Substitutions in a minibinder against an Acetobacteraceae response regulator

The target was a two component transcriptional regulator from Acetobacteraceae, or possibly one domain of it.

Target sequence: MRILLVEDEFLIRLTLAEALTDAGYDVLEAESGDQALGVLEQDPSIRVLLTDIQLPGQLNGLALASKARATRPALPVIYMTGRPDTMADTTQGNLDAFIAKPYLPSQVAATVRRLTEE

Starting binder: SIAEEVISFGRDAYRNGYKISKEEREGLIEILRENTYEIAEEYLELKENMSDDDKPGFLFVIILYQAAQ

The two are predicted to dock like this:
Amino acid sequence: MRILLVEDEFLIRLTLAEALTDAGYDVLEAESGDQALGVLEQDPSIRVLLTDIQLPGQLNGLALASKARATRPALPVIYMTGRPDTMADTTQGNLDAFIAKPYLPSQVAATVRRLTEE
Amino acid sequence: SIAEEVISFGRDAYRNGYKISKEEREGLIEILRENTYEIAEEYLELKENMSDDDKPGFLFVIILYQAAQ
């Protein structure tokens, strides 16, 4: 299963990608919303978007997810946020999840399983 | 190397119940911010040889760094 991980901090992105790879996922990485959108456009096999809400460049994680869902309306999105309680009102129930910072990589992997199970 | 020093710091913190001073925490975060690329590249070379104590120690370091962002 292929996941796109969007995180601007290189060391954080690398260690999360490693944990997800160890959990058996095929992980693609992007460091910005703009880069992530390009990756999504080139790879229709991506099954989950995993993104930090605060990203450099023109697209934050919310805007990124909105653009991705224009062509993939059922794409599950996991948001990593410092303010998860204020984001709950903007979600689509079974398609969205929020993970509070700081997070454990195991917590992220469990959330991916939940959103991709039937 | 800087990555080995960070891994060793994390291991020592893990072995001591994650008890670190404010000064140690702030110093570690600054080292990570200033050397993020080098630490990440060296980590890729070191990760396959990390001990069972190194792994939770390094995870603790990454969690501290996440919290500082």

The structures here were modeled rather than measured, so read every effect on binding as a prediction.

The first trial combined I62V and Y65N, and it ranked far lower than the starting design. In the binder's third helix, Ile62 had rested against target Leu11 and Thr15, while Tyr65 lay on target Ile12 and hydrogen bonded to Glu9. The variant gave no reliable bound structure. Both new side chains were smaller and probably covered less of this largely nonpolar patch, but their effects could not be separated.

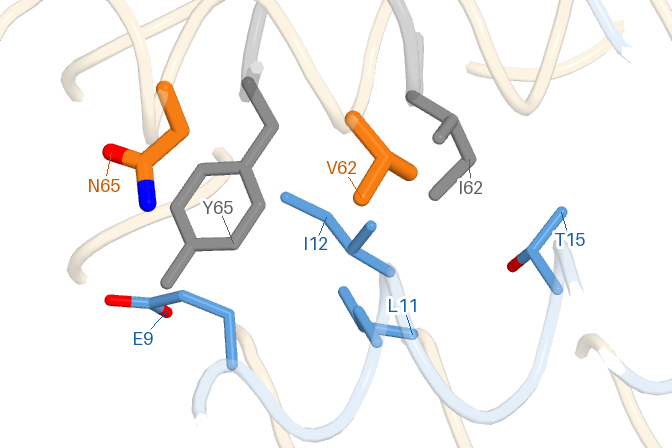
I62V and Y65N near target Glu9, Leu11, Ile12 and Thr15, with old side chains in gray, new ones in orange and target residues in blue. The close-ups each come from a single predicted structure, whose polar contacts are dashed; only those that persist from model to model count as bonds in the text.

Trial 2 paired A40T with K47P and was computed to be strongly unfavorable. Both sites were in the binder's second helix, where Ala40 touched target Phe10 and Lys47 formed a salt bridge with target Glu18. No convincing complex emerged. Threonine added a branch at a possibly tight spot, and proline both removed the charge and tends to disrupt helices, so either could have been responsible.

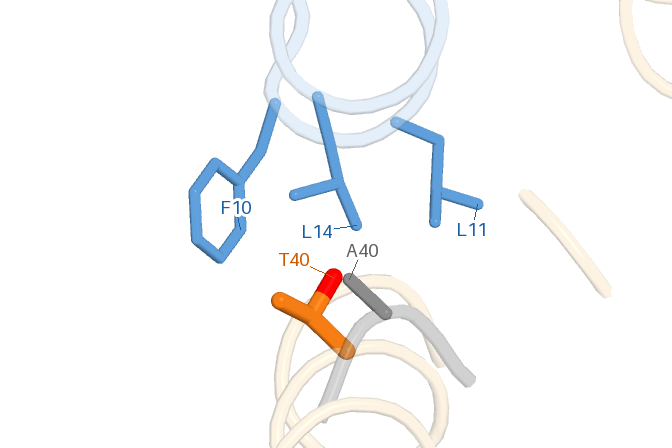
A40T beside target Phe10, Leu11 and Leu14.

Trial 3, L59Y, ranked about level with the starting design, which remained the incumbent. Binder Leu59, in the third helix, had leaned on target Leu104 and Pro105. Tyrosine kept Pro105, traded Leu104 for Thr15 and hydrogen bonded to Glu18. Elsewhere, binder Lys55 gained a salt bridge to target Asp22, and binder Phe58 and Ile62 picked up packing, while binder Lys47 stopped packing against Glu18. The position evidently had room for a ring, though the new contacts brought no net benefit.

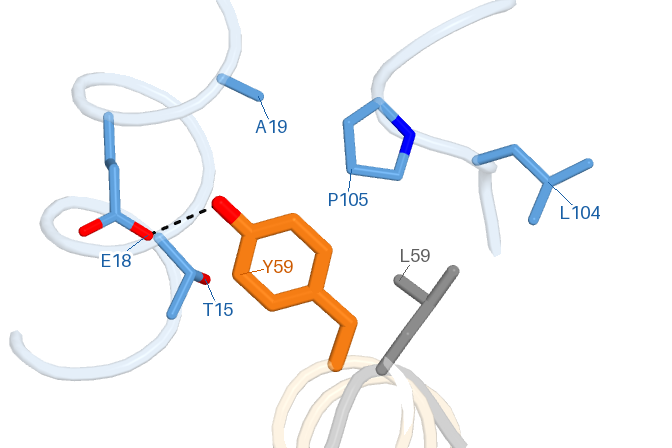
L59Y among target Thr15, Glu18, Ala19, Leu104 and Pro105.

In trial 4, Q66E was predicted to weaken binding severely. Binder Gln66, in the third helix, had nestled against target Ile12, Pro102 and Tyr103 and hydrogen bonded to the Tyr103 backbone. With glutamate, the binder could not be placed with confidence. The shape is nearly the same, but glutamate lacks the amide's hydrogen bond donor, and its charge was probably unwelcome so near target Asp52.

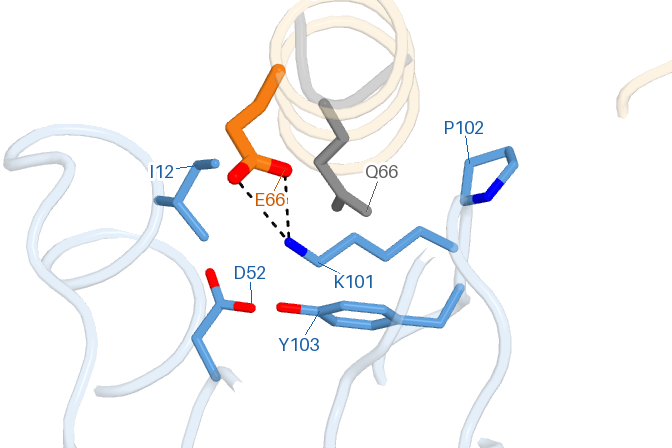
Q66E with target Ile12, Asp52, Lys101, Pro102 and Tyr103.

The calculation heavily disfavored trial 5, which introduced I39T and A67L. Binder Ile39 had pressed on target Leu11 from the second helix, and Ala67, in the third, only grazed target Pro102. The resulting complex was too uncertain to interpret. Threonine may have thinned the nonpolar cover on Leu11, or leucine may have crowded its surroundings; the pair did not reveal which.

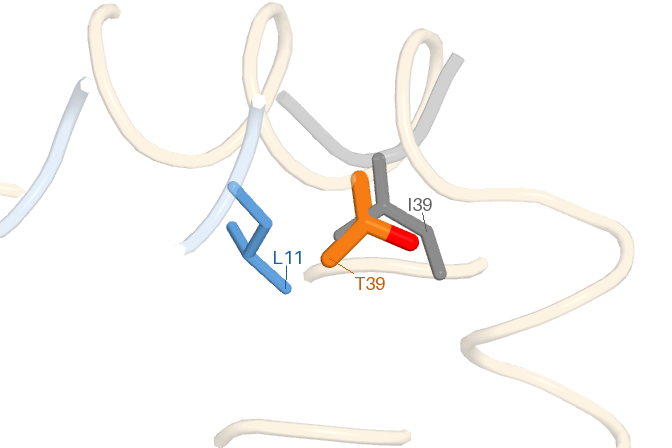
I39T next to target Leu11.

Trial 6 joined L59Y to I63P and ranked far below the incumbent. Binder Leu59 had contacted target Leu104 and Pro105, and Ile63, a helical turn away, target Pro102 and Leu104. No dependable binding mode was found. Since L59Y alone had been neutral, suspicion fell on the proline, which cannot donate the backbone hydrogen bond that the middle of a helix needs.

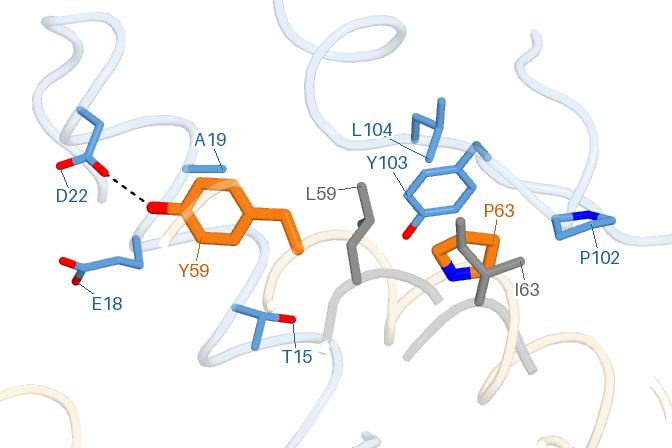
L59Y and I63P with target Thr15, Glu18, Ala19, Asp22, Pro102, Tyr103 and Leu104.

F58I, in trial 7, was computed to be unfavorable. Binder Phe58, in the third helix, had only brushed target Leu11 and Thr15, yet the isoleucine variant had no well-defined position on the target. Such light contacts hardly explained the loss. The ring may have helped support the binder's own fold.

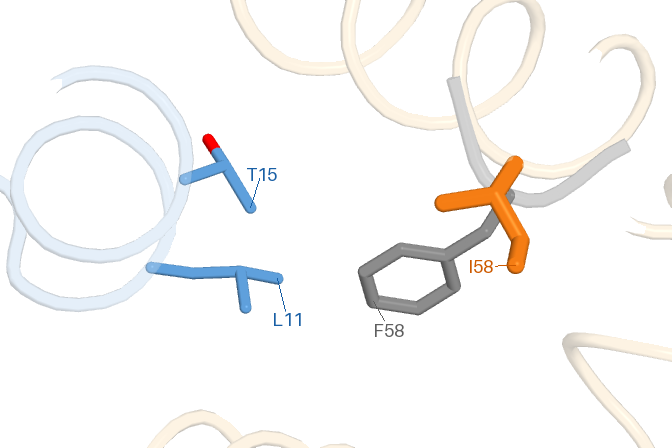
F58I near target Leu11 and Thr15.

Trial 8 made Y65L, which was predicted to strengthen binding and became the new incumbent. Binder Tyr65 had offered a hydrogen bond to target Glu9 and packing on Ile12. Leucine gave up that bond but fitted against Glu9, Leu11 and Ile12 together. Around it, binder Leu32 reached target Leu11, binder Ile62 reached target Ile12, and binder Gln69 exchanged its contact with target Glu9 for a hydrogen bond to Glu7. The more compact side chain seemed to let this whole region settle closer, which was apparently worth more than the lost bond.

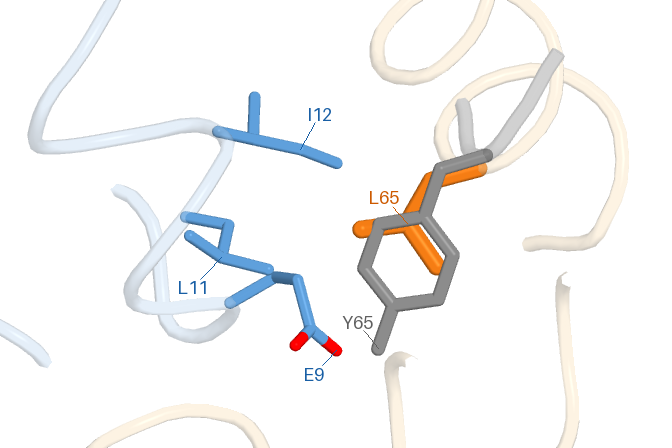
Y65L against target Glu9, Leu11 and Ile12.

With K47T, trial 9 ranked much lower than the Y65L incumbent. Binder Lys47 had lain along target Glu18 and paired with its charge, and without it the model found no trustworthy arrangement. Threonine is short and neutral, so it presumably could replace neither the reach nor the salt bridge.

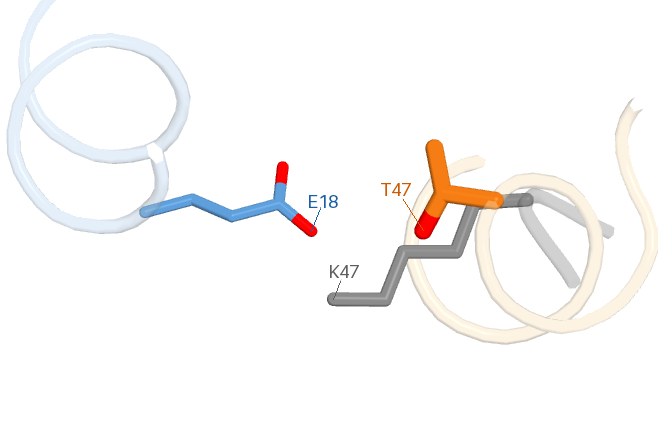
K47T opposite target Glu18.

Trial 10, I39L, was disfavored by the calculation. Binder Ile39 had sat against target Leu11, whereas leucine made no lasting contact with the target. The two are equal in size and both nonpolar, which suggested that shape mattered: isoleucine's branch close to the backbone may have put carbon just where Leu11 could meet it.

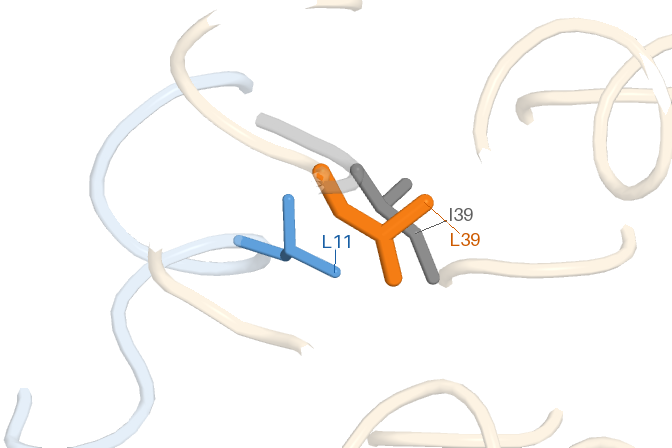
I39L beside target Leu11.

In trial 11, T36G was predicted to weaken binding. In the incumbent's second helix, Thr36 touched both target Phe10 and Leu11, and glycine kept only a faint contact with Phe10. Removing the side chain probably left a gap over these two hydrophobic residues, and glycine also tends to loosen a helix.

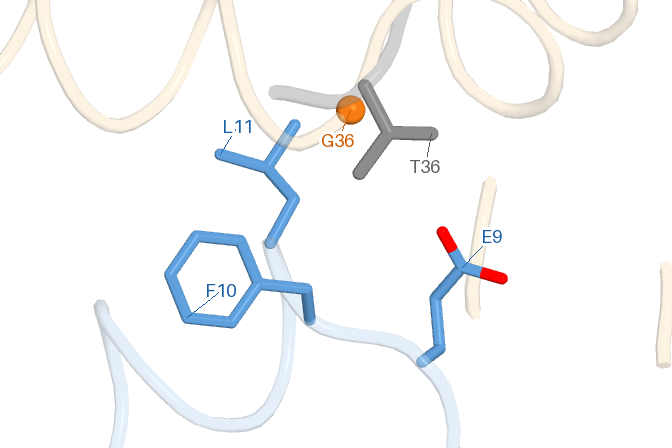
T36G with target Glu9, Phe10 and Leu11.

Trial 12 tested L65Q, and the computed effect was very unfavorable. Binder Leu65 had covered target Glu9, Leu11 and Ile12, but glutamine held on to none of them, and the binder shifted. Its Leu32, Thr36 and Leu59 lost target Leu11, Phe10 and Leu104, respectively. New contacts, including binder Tyr18 on target Leu104 and a salt bridge from binder Lys55 to target Asp22, did not compensate. A polar amide seemed a poor anchor for this nonpolar spot.

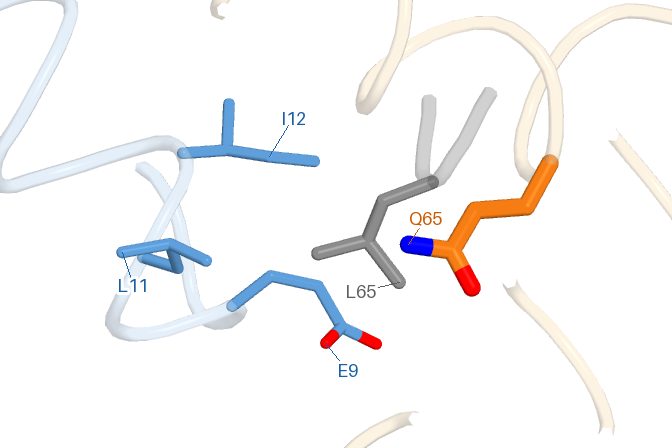
L65Q near target Glu9, Leu11 and Ile12.

I39M and Q69M together, in trial 13, ranked well beneath the incumbent, a large drop. Met39 only skimmed target Leu11, where binder Ile39 had packed. Gln69, at the binder's C-terminus, had hydrogen bonded to target Glu7 and Lys101 and touched Ile12; methionine merely rested on Glu9. Binder Leu32 also lost target Leu11, although binder Tyr43 gained target Thr15. Poorer cover of Leu11 and the missing polar bonds were both plausible causes.

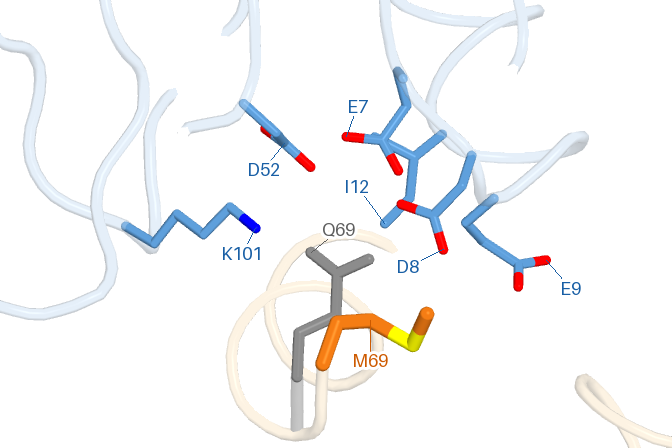
Q69M among target Glu7, Asp8, Glu9, Ile12, Asp52 and Lys101.

Trial 14 was A40I, predicted to weaken binding greatly. Binder Ala40 had met target Phe10 with just a methyl group, and the isoleucine variant yielded no credible complex. Together with the earlier pair containing A40T, this suggested that the helix ran too close to Phe10 to admit a branched side chain, even a hydrophobic one.

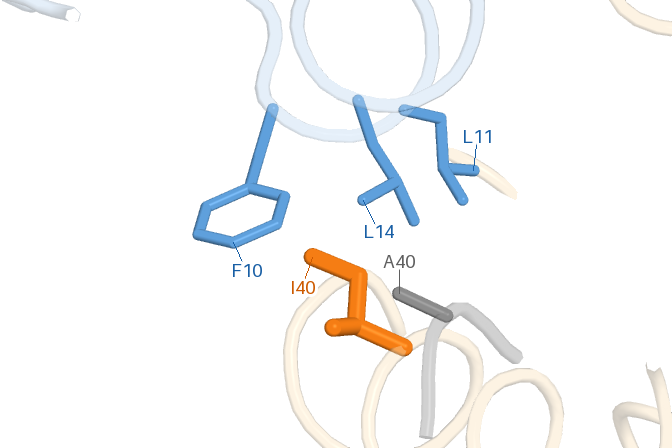
A40I facing target Phe10, Leu11 and Leu14.

Trial 15, K47E, was strongly disfavored by the calculation. It put a negative charge where binder Lys47 had formed its salt bridge with target Glu18, and no confident placement resulted. Repulsion may have contributed, but neutral threonine had also fared badly, so losing the long, positive side chain was the simpler common explanation.

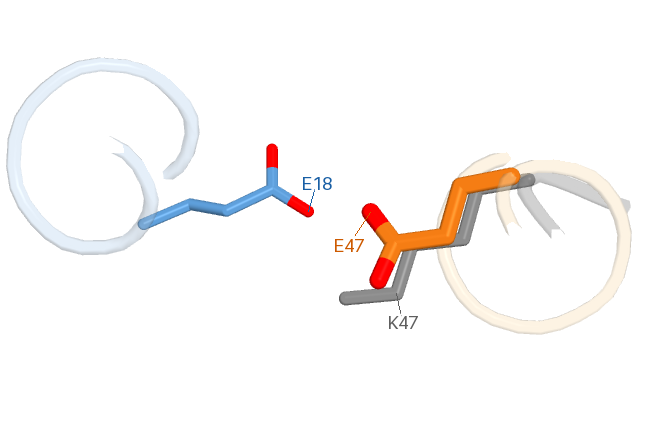
K47E across from target Glu18.

L65V, in trial 16, ranked far lower than the incumbent. Binder Leu65 had spanned target Glu9, Leu11 and Ile12, while valine left the bound structure unresolved. Being hydrophobic was evidently not enough. Valine is shorter and less comfortable in a helix, and it probably could not reach the surface that both leucine and tyrosine had touched.

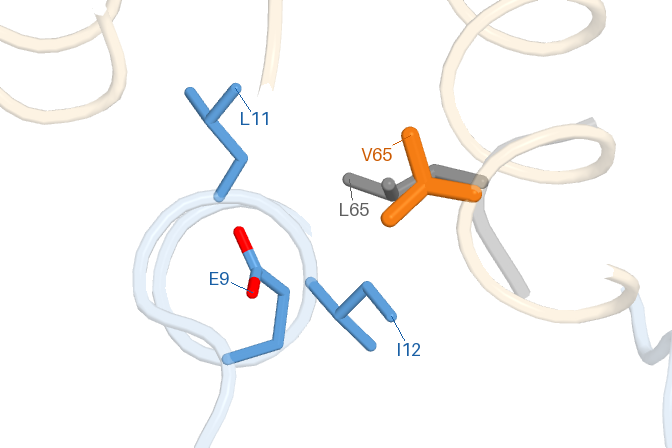
L65V with target Glu9, Leu11 and Ile12.

Trial 17 combined E38R with I63M; the pair was computed to be favorable and joined Y65L in the incumbent. Position 38, in the binder's second helix, had no persistent target contact as either glutamate or arginine. Binder Ile63 by then touched only target Pro102, and the longer, more flexible methionine reached Leu104 as well. That was the visible gain, but the charge reversal could also have helped near this acidic target, and neither substitution was tried alone.

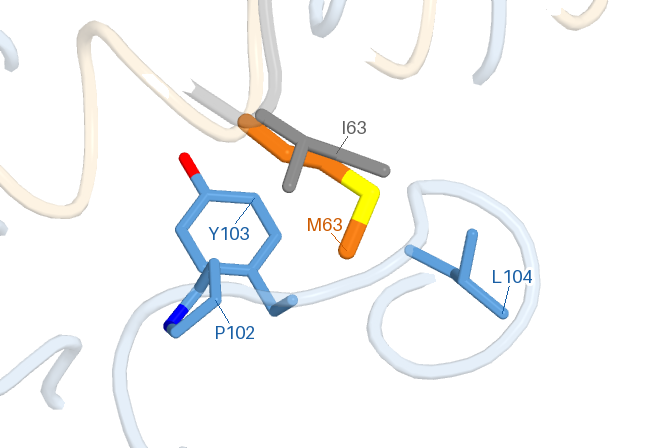
I63M beside target Pro102, Tyr103 and Leu104.

Trial 18 added P56I and L59Q, ranked higher than that incumbent, and was kept. Position 56, early in the binder's third helix, stayed out of steady contact with the target before and after. Binder Leu59 had touched target Leu104 and Pro105, whereas glutamine retained only Pro105. The contacts did not account for the improvement. Replacing proline may have altered the start of the helix usefully, but credit belonged only to the pair.

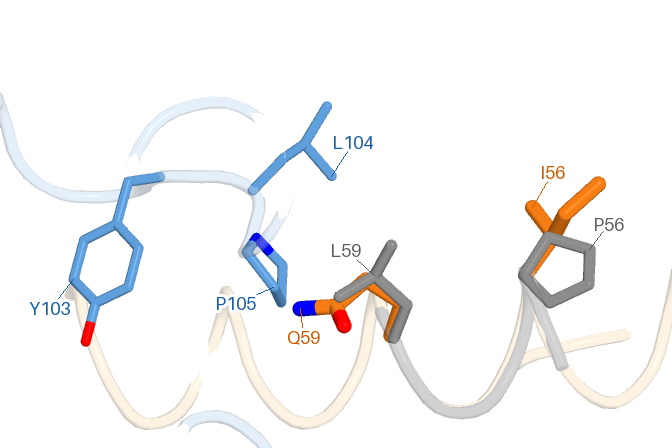
L59Q and P56I near target Tyr103, Leu104 and Pro105.

The best design overall carried E38R, P56I, L59Q, I63M and Y65L. It ranked far higher than the starting binder, and its interface was modeled with confidence.

Final binder: SIAEEVISFGRDAYRNGYKISKEEREGLIEILRENTYRIAEEYLELKENMSDDDKIGFQFVIMLLQAAQ

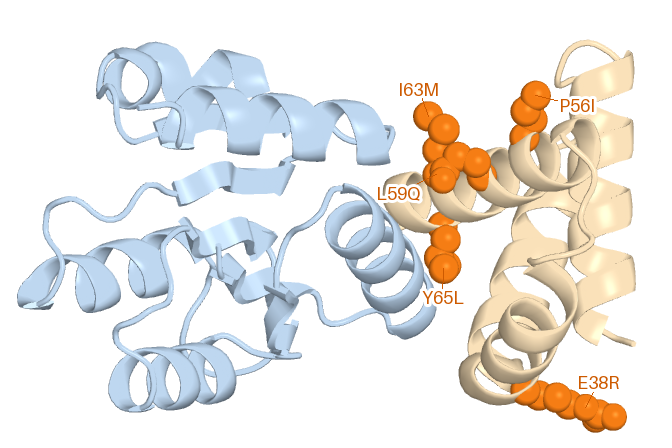
The whole final complex, with the target in pale blue, the binder in pale orange and side chains that differ from the start as orange spheres.

For this target, the predictions favored closely fitted, mostly nonpolar cover of its Phe10, Leu11 and Ile12. On the binder, that meant leucine at 65, isoleucine at 39, threonine at 36 and a small alanine at 40, supported by Leu32, Tyr37 and Ile62, with Phe58 retained alongside. Against target Pro102, Leu104 and Pro105, binder Met63 was favored as part of a pair, while position 59 accommodated leucine, tyrosine or, alongside Ile56, glutamine.

The favored polar contacts were binder Lys47, accompanied by Tyr43, at target Glu18, and a neutral Gln66 at the target's Tyr103 backbone. In the final model, binder Gln69 also hydrogen bonded to target Glu7, Asp52 and Lys101, and binder Arg33 paired with target Glu9. The calculations argued against acidic residues at binder positions 47 and 66, short or amide side chains at 65, branching at 40, glycine at 36 and even conservative swaps at 39. New prolines in the contact helices also looked best avoided, although they were only tried in pairs.